The target is the type II secretion system protein GspI C-terminal domain-containing protein from Betaproteobacteria.

Target sequence: MLLIFVLMGFLLQSVRSVQREIERTLVAAEVMSLRTELQLAVASAINRGQEGQIAHWAGKNPLELAGRPPDARSLPGPESGPRIGQQWNWDGARGLLAYDYEDGGQLTLRIVGVRDRPAEGWSLGGGLVLVREQK

Starting sequence of the 94-residue minibinder: DDDDDDEKILKMLEKFKEQLEIILKLADSGKLSKKSQKILIDIATEIYKYEVKIVKIYVKNRSKSSSKDLKEILEIYESNFKLISKILKKIKKN

Co-folded model of the target and the binder:
């Protein structure tokens, strides 16, 4: 009896561990796609001679700058999946784009200027950095 | 967990393909500043690195049952590598 509960506990934890890895991988793909769209927007602005406008993108919603809906609330795919309620949320007061994982962890993204600090995030070009924090 | 994960990976690879096609069009235009060229190279390089990582994780964790989905994933994966190589060659010549 007790051994069966211990084995069930290990099996359940293993399944949850795989689910967390898959979610983290899919969210990382969404972040990479967003990063790419932001970098394309910067490159296009530079090509149009609008480099001076790029500095004003710091603190703005990355989804809007990428040309996405400002509340891209679903991962790609059917809305009626195990991830209903998982979504990107924009916190305008703090200038953060947040994603809440199913396991309770959180990922935040923000666009900052690079002038005062060496880049610890992903360089977007044009003096901008996409800062990622995971808690 | 099974066919659902394959579909999500396919959609992601197709999205990267769309992004690479936009980059290739910009590279073909011949009107790129040096700053824009550096940004486009960085994008193509990062897509390459990320696709290698994703496919390694996918192959490692798949419960082998559908070779059709795997074939489609690998075909887009290979096509995207060819696009990346083409982009880098175009920018290098300009």
């Amino acid at each position: 009896m007790l051994l069966i509960f211990v084995l069930m506990g290990f099996l359940l934890q293993s399944v949850r561990s795989v689910q967390r890895e898959i979610e983290r991988t899919l969210v990382a793909a969404e972040v990479m796609s967003l990063r790419t769209e932001l970098q394309l927007a910067v490159a296009s602005a530079i090509n149009r001679g609008q480099e001076g406008q790029i500095a004003h993108w710091a603190g703005k919603n990355p989804l809007e700058l990428a040309g996405r809906p400002p509340d891209a609330r679903s991962l790609p795919g059917p809305e009626s999946g195990p991830r209903i309620g998982q979504q990107w949320n924009w916190d305008g007061a703090r200038g953060l784009l947040a994603y809440d994982y199913e396991d309770g962890g959180q990922l935040t993204l923000r666009i900052v200027g690079v002038r005062d600090r060496p880049a610890e995030g992903w360089s977007l070009g044009g003096g901008l950095v996409l800062v990622r924090e995971q808690k | 967990d099974d066919d659902d994960d394959d579909e999500k990976i396919l959609k992601m690879l197709e999205k990267f393909k769309e992004q690479l096609e936009i980059i290739l069009k910009l590279a073909d235009s011949g009107k790129l500043s040096k700053k824009s060229q550096k940004i486009l190279i960085d994008i193509a390089t990062e897509i390459y690195k990320y696709e290698v990582k994703i496919v390694k994780i996918y192959v490692k964790n798949r419960s082998k049952s559908s070779s059709k989905d795997l074939k489609e994933i690998l075909e887009i994966y290979e096509s995207n590598f060819k696009l990346i190589s083409k982009i880098l060659k175009k920018i290098k010549k300009n």

All structures and effects described here are computed, and none has been measured by experiment.

The first mutant of the starting design carries K15M and is predicted to have reduced affinity. Lys15, on the binder's first helix, forms a salt bridge with target Glu37, whereas the mutant cannot be placed reliably on the target. Methionine is similarly long but uncharged, so loss of the charge pairing is a plausible cause. The starting design remains the template, the best design so far and the one from which the next mutant is made.

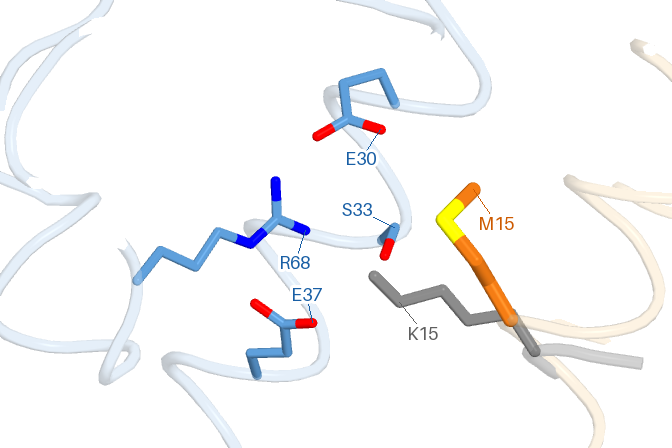
K15M near target Glu30, Ser33, Glu37 and Arg68, with the old side chain in gray, the new one in orange and the target's residues in blue. Throughout, dashed lines are the polar contacts of just the one model drawn; the text follows the consensus of the predictions, so the two can differ.

The next mutant combines F16R and I39N, and its predicted affinity worsens. In the template, binder Phe16 rests against target Met32 and Ser33, and Ile39, on the binder's second helix, meets target Gln39 and Ala43. No dependable complex emerges for the mutant. Both mutations put polar groups where nonpolar side chains cover the target helix, and either could be responsible.

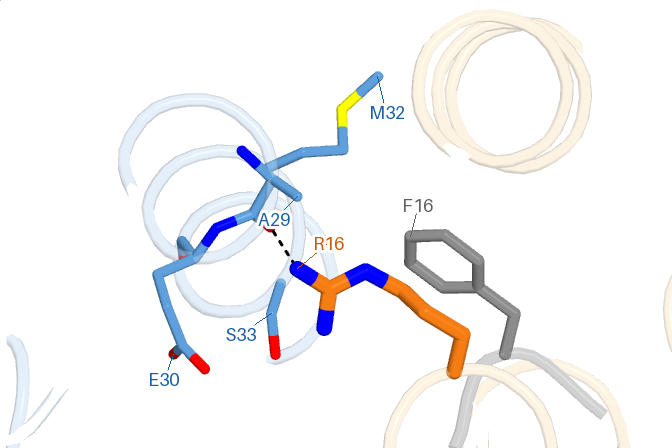
F16R beside target Ala29, Glu30, Met32 and Ser33.

I43Y is computed to be unfavorable for binding. Ile43 of the binder's second helix fits against target Thr36, Gln39 and Leu40, but with tyrosine there the binding mode becomes uncertain. The long, rigid ring is probably too large for the space that isoleucine fills.

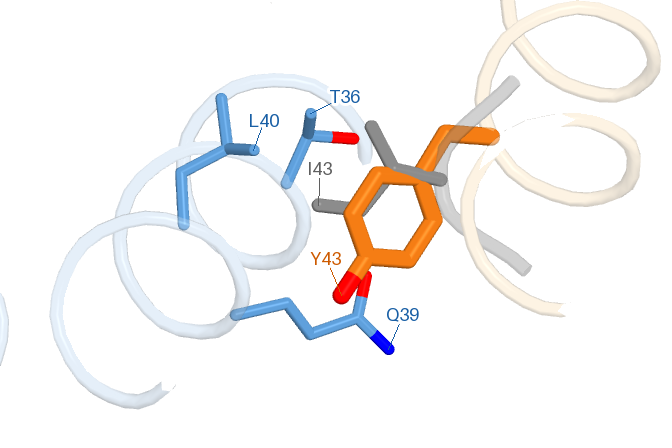
I43Y among target Thr36, Gln39 and Leu40.

Where D42E is made, the binder's predicted affinity falls. Its Asp42 forms a salt bridge with target Arg35 and a hydrogen bond with target Gln39. Glutamate keeps the charge, which suggests that the reach of the carboxylate matters, although the mutant yields no trustworthy complex in which to check this.

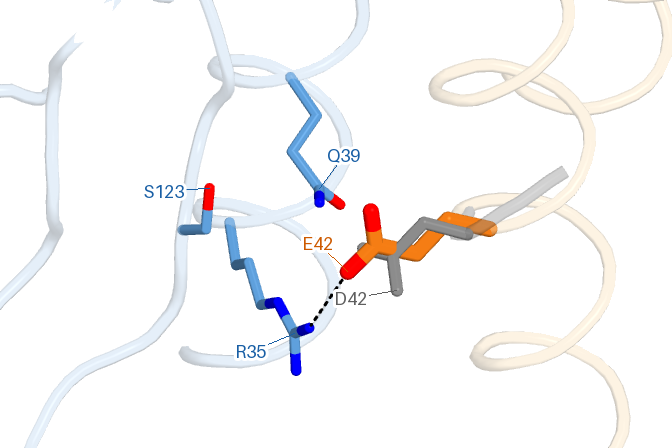
D42E with target Arg35, Gln39 and Ser123.

The double mutant K31H and I57H gives a predicted loss of affinity. Lys31, in the loop between the binder's first and second helices, hydrogen-bonds through its backbone to target Asn47, while binder Ile57 lies against target Thr25. The mutant's placement is unresolved. Histidine could in principle keep a backbone bond and is a poor mimic of isoleucine, but the effects of the two mutations cannot be separated.

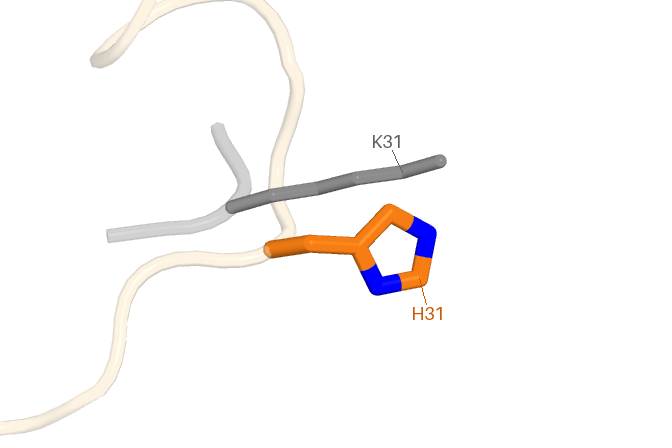
K31H in the binder's loop, with no target residue near enough to be drawn.

With E46N in place, the target is predicted to be bound better than by the template. Glu46, on the binder's second helix, contacts target Met32 and forms a salt bridge with target Arg35, and asparagine retains only the Met32 contact. The contacts alone do not explain the gain. Since binder Asp42 already pairs with that arginine, a smaller neutral residue may spare the cost of partly burying another charge. This mutant becomes the template.

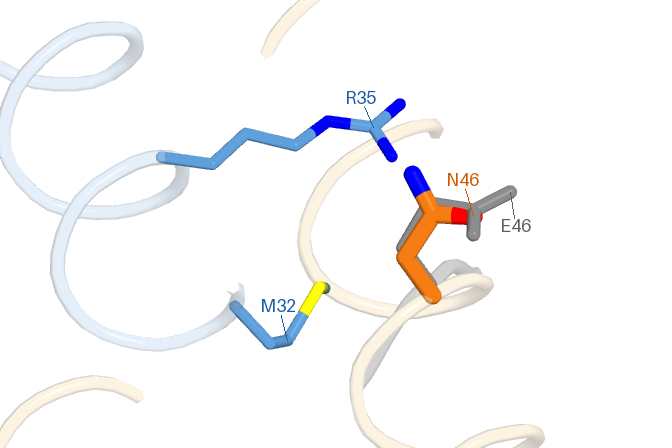
E46N next to target Met32 and Arg35.

I54L is predicted to enhance affinity greatly. Ile54, on the binder's second helix, only grazes target Thr25 and Ala29, whereas leucine settles against Ala29. Contacts also appear elsewhere: binder Met12 reaches target Glu30, binder Lys60 forms a salt bridge with target Glu21, and binder Asn61 meets target Val18. Binder Tyr50 meanwhile gives up its hydrogen bonds to the backbone of target Thr25 and Ala29. Moving the side-chain branch one carbon outward seems to suit the surface over the small alanine and to let the helices sit together better. I54L is carried forward with E46N.

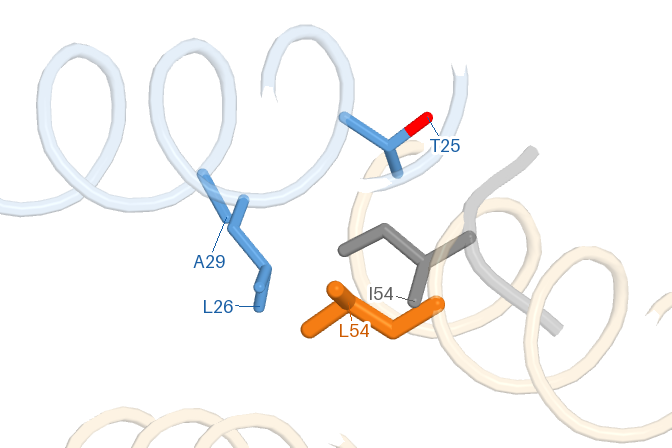
I54L facing target Thr25, Leu26 and Ala29.

The same exchange is next made as I39L, and modelled affinity worsens sharply. Binder Ile39 contacts target Gln39 and Ala43, while leucine keeps the alanine but trades the glutamine for target Val42. As the isomers are alike in size and hydrophobicity, shape is the likely cause, and the shape preferred at one site need not suit another on the same helix.

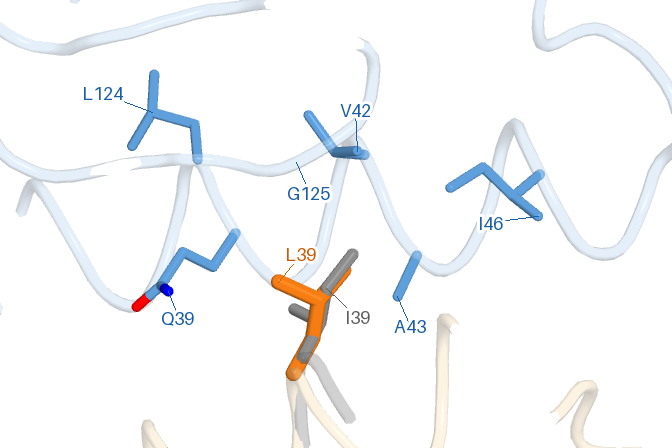
I39L with target Gln39, Val42, Ala43 and Ile46.

Together, K35D and L54F are computed to be strongly unfavorable. Binder Lys35 lies along target Ile46 and pairs with target Glu51. Aspartate scarcely reaches the isoleucine and carries the same charge as the glutamate. At binder position 54, phenylalanine contacts target Thr25 instead of Ala29. Binder Phe16 picks up that alanine, but binder Met12, Ile57 and Lys60 lose their contacts with target Glu30, Thr25 and Glu21, respectively. Charge repulsion, an oversized ring or both could account for the result.

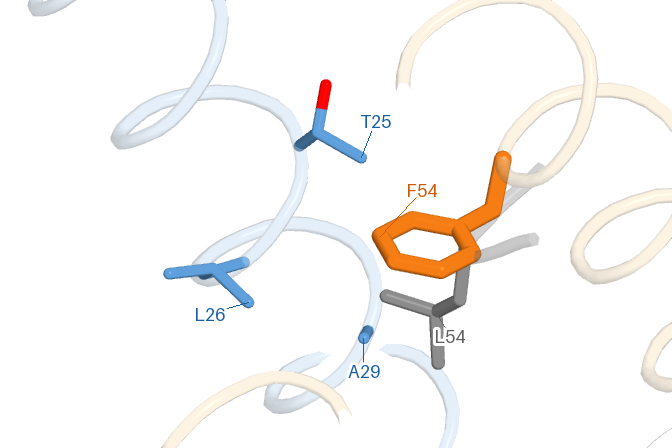
L54F opposite target Thr25, Leu26 and Ala29.

Where I39V is made, predicted affinity drops steeply. Valine keeps the contact with target Gln39 but no longer reaches target Ala43, and binder Ser36 loses its hydrogen bond to that alanine's backbone. A new contact between binder Leu54 and target Leu26 does not compensate. Leucine and valine each preserve only part of the footprint of binder Ile39, so this site appears to need both the branching and the length of isoleucine.

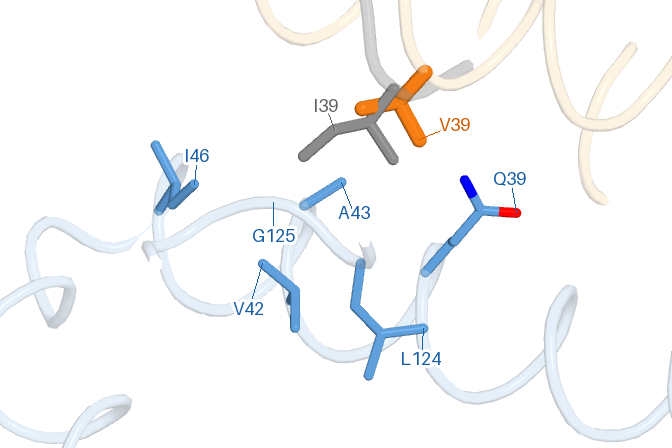
I39V near target Gln39, Val42, Ala43 and Ile46.

The Q19R mutant shows a large predicted loss of affinity. Gln19, on the binder's first helix, hydrogen-bonds to the backbone and side chain of target Ser33 and to target Glu37, while resting on target Thr36. Arginine exchanges this network for packing and a salt bridge with Glu37, and binder Lys15 loses its own bridge to that residue. Binder Phe16 and Ile22 gain contacts with target Ser33 and Leu40, but binder Ile57 and Asn61 part from target Glu21 and Val18. The arginine seems merely to displace an existing charge pair, at the expense of a well-fitted amide.

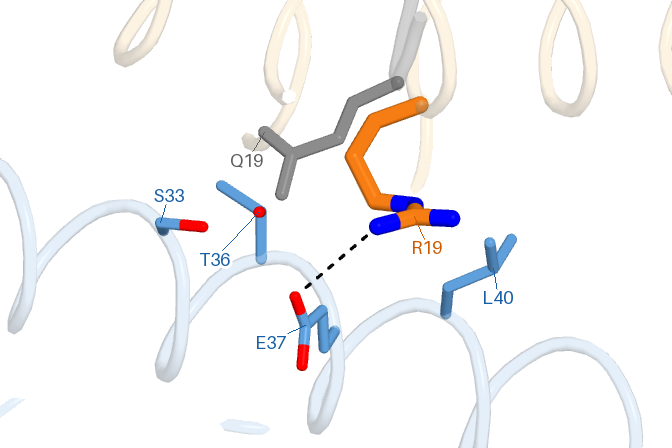
Q19R among target Ser33, Thr36, Glu37 and Leu40.

With K60R in place, the target is expected to be bound less well than by the template. Lysine and arginine at this position of the binder's second helix both form a salt bridge with target Glu21. The contacts therefore leave the decline unexplained, although the broader guanidinium group may fit less comfortably.

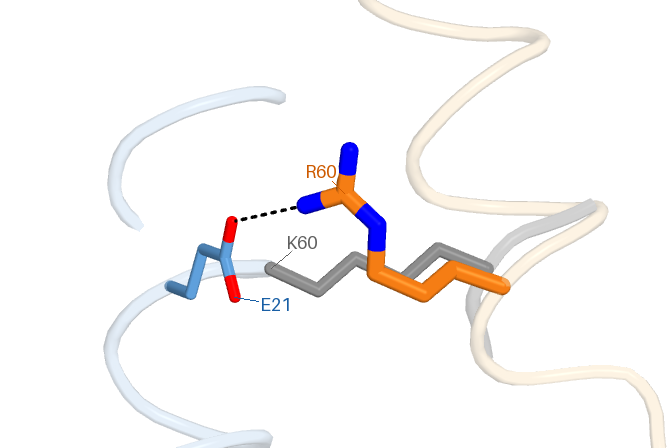
K60R beside target Glu21.

I57L is predicted to be about neutral for affinity. Binder Ile57 touches target Glu21, Ile22 and Thr25, and leucine keeps Ile22 and Thr25. Binder Asn61 also loses touch with target Val18. The lost contacts seem to matter little so long as an aliphatic side chain covers this patch. With no clear gain, the template keeps Ile57.

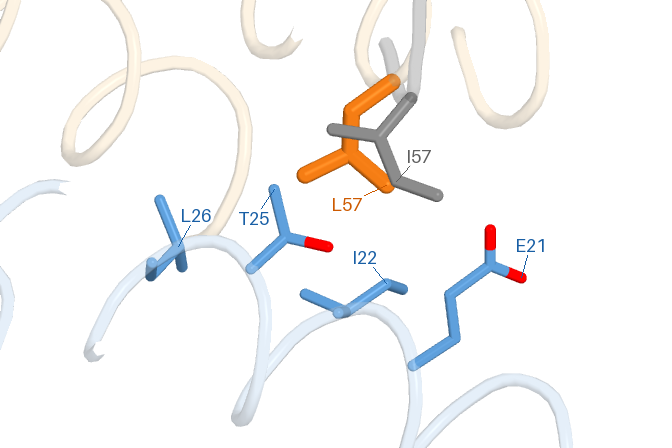
I57L with target Glu21, Ile22, Thr25 and Leu26.

The next mutant carries K35I, and its computed affinity is roughly maintained. Isoleucine gives up the salt bridge from binder Lys35 to target Glu51 and only brushes target Ile46. That bridge thus appears to contribute little, as is common for charge pairs at the rim of an interface. Its removal alone is unlikely to explain the result for K35D with L54F, though a negative charge here might still be harmful. The template is unchanged.

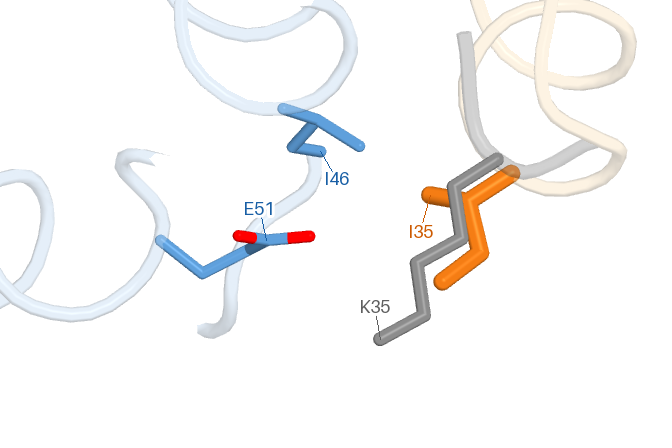
K35I near target Ile46 and Glu51.

S36Q is modelled as highly unfavorable for binding. Ser36, near the start of the binder's second helix, hydrogen-bonds to the backbone of target Ala43. Glutamine bonds to target Asn47 instead, and the binder shifts on the target. Binder Ile39 comes away from target Gln39 and Ala43, and binder Lys35 separates from target Glu51. The helices probably approach too closely here to admit a long side chain without disturbing the neighboring packing.

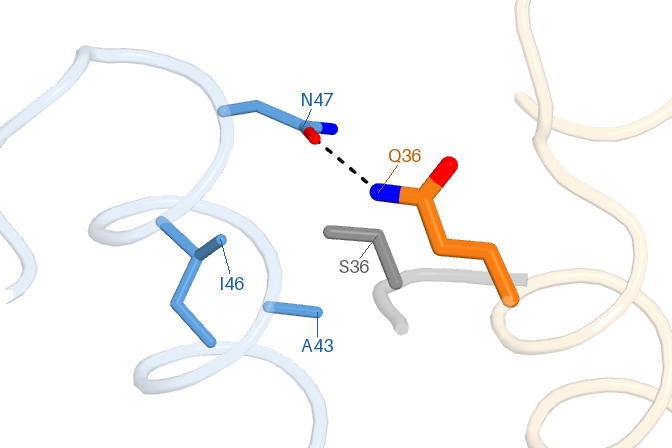
S36Q alongside target Ala43, Ile46 and Asn47.

Where M12S is made, predicted affinity climbs. Met12, on the binder's first helix, lies against target Ala29 and Glu30, whereas serine makes only glancing contact with target Leu26 and Ala29. One helical turn away, however, binder Phe16 gains contacts with target Ala29 and Ser33. Removing the long methionine may let the ring sit closer, so that a smaller residue helps through its neighbor. M12S joins E46N and I54L in the template.

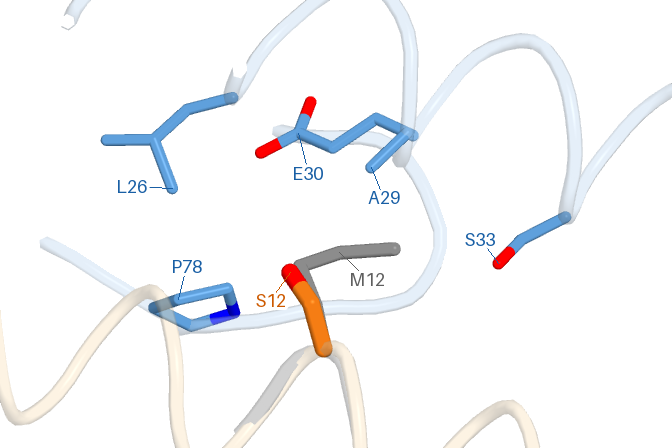
M12S near target Leu26, Ala29, Glu30 and Ser33.

The K60E mutant gives a computed loss of affinity. Binder Lys60 pairs with target Glu21, but glutamate finds no stable partner on the target. The template's hydrogen bond from binder Ser36 to target Asn47 also disappears, as does the contact of binder Asn61 with target Ile22. Repulsion between like charges is a reasonable explanation, although K60R indicates that a positive charge alone does not reproduce the fit of lysine.

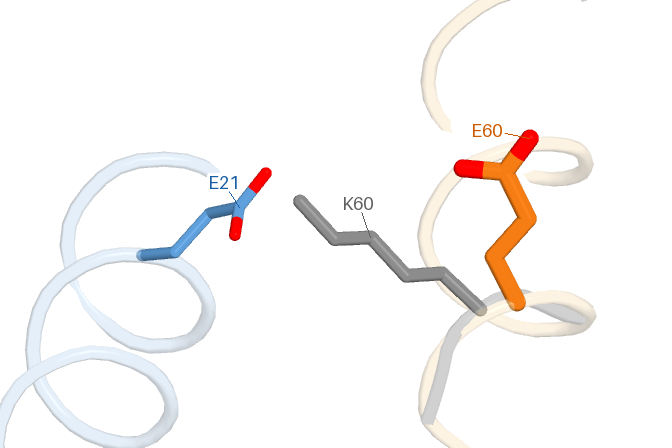
K60E opposite target Glu21.

With S36E and I57L in place, the target is predicted to be bound far less well than by the template. There, binder Ser36 hydrogen-bonds to target Asn47 and the backbone of target Ala43, and binder Ile57 covers target Glu21, Ile22 and Thr25. The mutant has no well-defined bound arrangement. Since I57L alone is about neutral on the previous template and the similarly sized S36Q is very damaging, S36E is the likelier cause, though it is not tested alone.

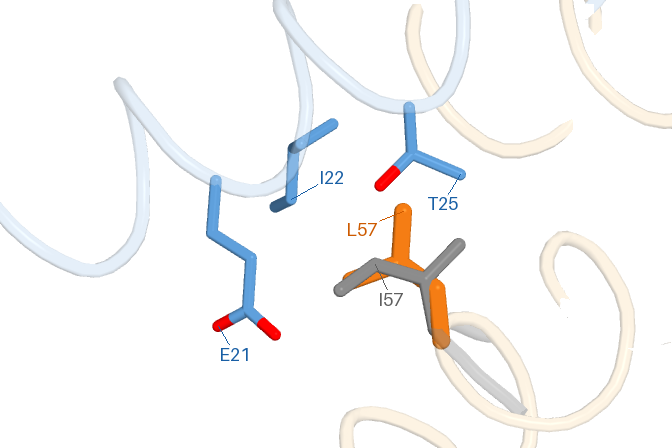
I57L with target Glu21, Ile22 and Thr25, shown with the mutant superimposed on the template's pose.

The combination of L26F and Y50M is predicted to enhance affinity. Leu26, on the binder's first helix, hardly reaches target Leu40, whereas phenylalanine extends over target Ala43, Ser44 and Asn47. On the second helix, binder Tyr50 contacts target Ala28 and Met32, and methionine keeps these while adding target Ala29. Binder Gln19 also regains a hydrogen bond to target Glu37, and binder Ser36 now nestles against target Ala43. The ring plausibly covers unused surface while the flexible methionine adapts to a shallow nonpolar patch, but neither mutation can be credited separately. Both are retained.

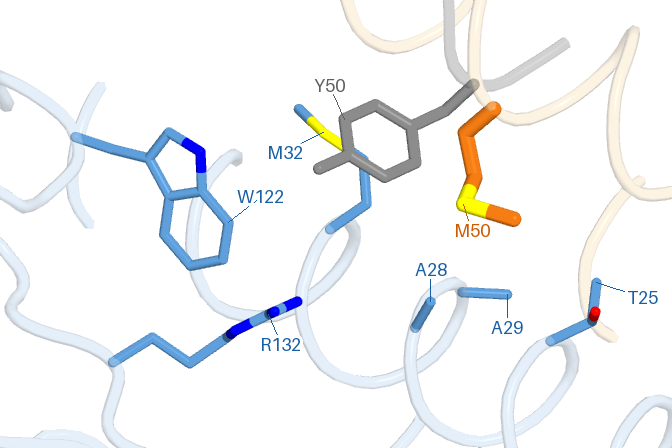
Y50M among target Thr25, Ala28, Ala29 and Met32.

This last mutant is the best design overall. It carries M12S, L26F, E46N, Y50M and I54L, has a confidently modelled interface, and is predicted to bind far better than the starting design.

Final sequence: DDDDDDEKILKSLEKFKEQLEIILKFADSGKLSKKSQKILIDIATNIYKMEVKLVKIYVKNRSKSSSKDLKEILEIYESNFKLISKILKKIKKN

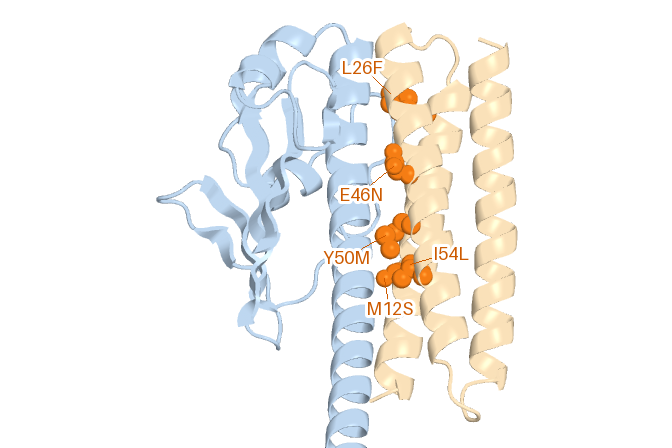
The whole final complex, with the target in pale blue, the binder in pale orange and the side chains that differ from the start as orange spheres.

For this target, the predictions favor two binder helices fitted closely along the target helix from Glu21 to Asn47. The nonpolar patch at target Ala28, Ala29 and Met32 is best served by binder Leu54 and Phe16, with a small serine at position 12 and a neutral asparagine at 46. Binder Met50 on this patch and Phe26 over target Ala43, Ser44 and Asn47 are favored as a pair. Isoleucine is preferred at binder positions 39 and 43, while position 57 accepts isoleucine or leucine. The favored polar contacts join binder Gln19 to target Ser33 and Glu37, binder Ser36 to the backbone of target Ala43, and binder Lys15, Asp42 and Lys60 to target Glu37, Arg35 and Glu21, respectively. Salt bridges from binder positions 35 and 46 appear dispensable.

On the binder, the predictions argue against a long side chain at position 36, tyrosine at 43, arginine at 19, and removing the positive charge at 15 or reversing it at 60. They also disfavor seemingly conservative exchanges at 39, 42 and 60, where the target appears to select for the length and shape of a side chain as well as its chemistry.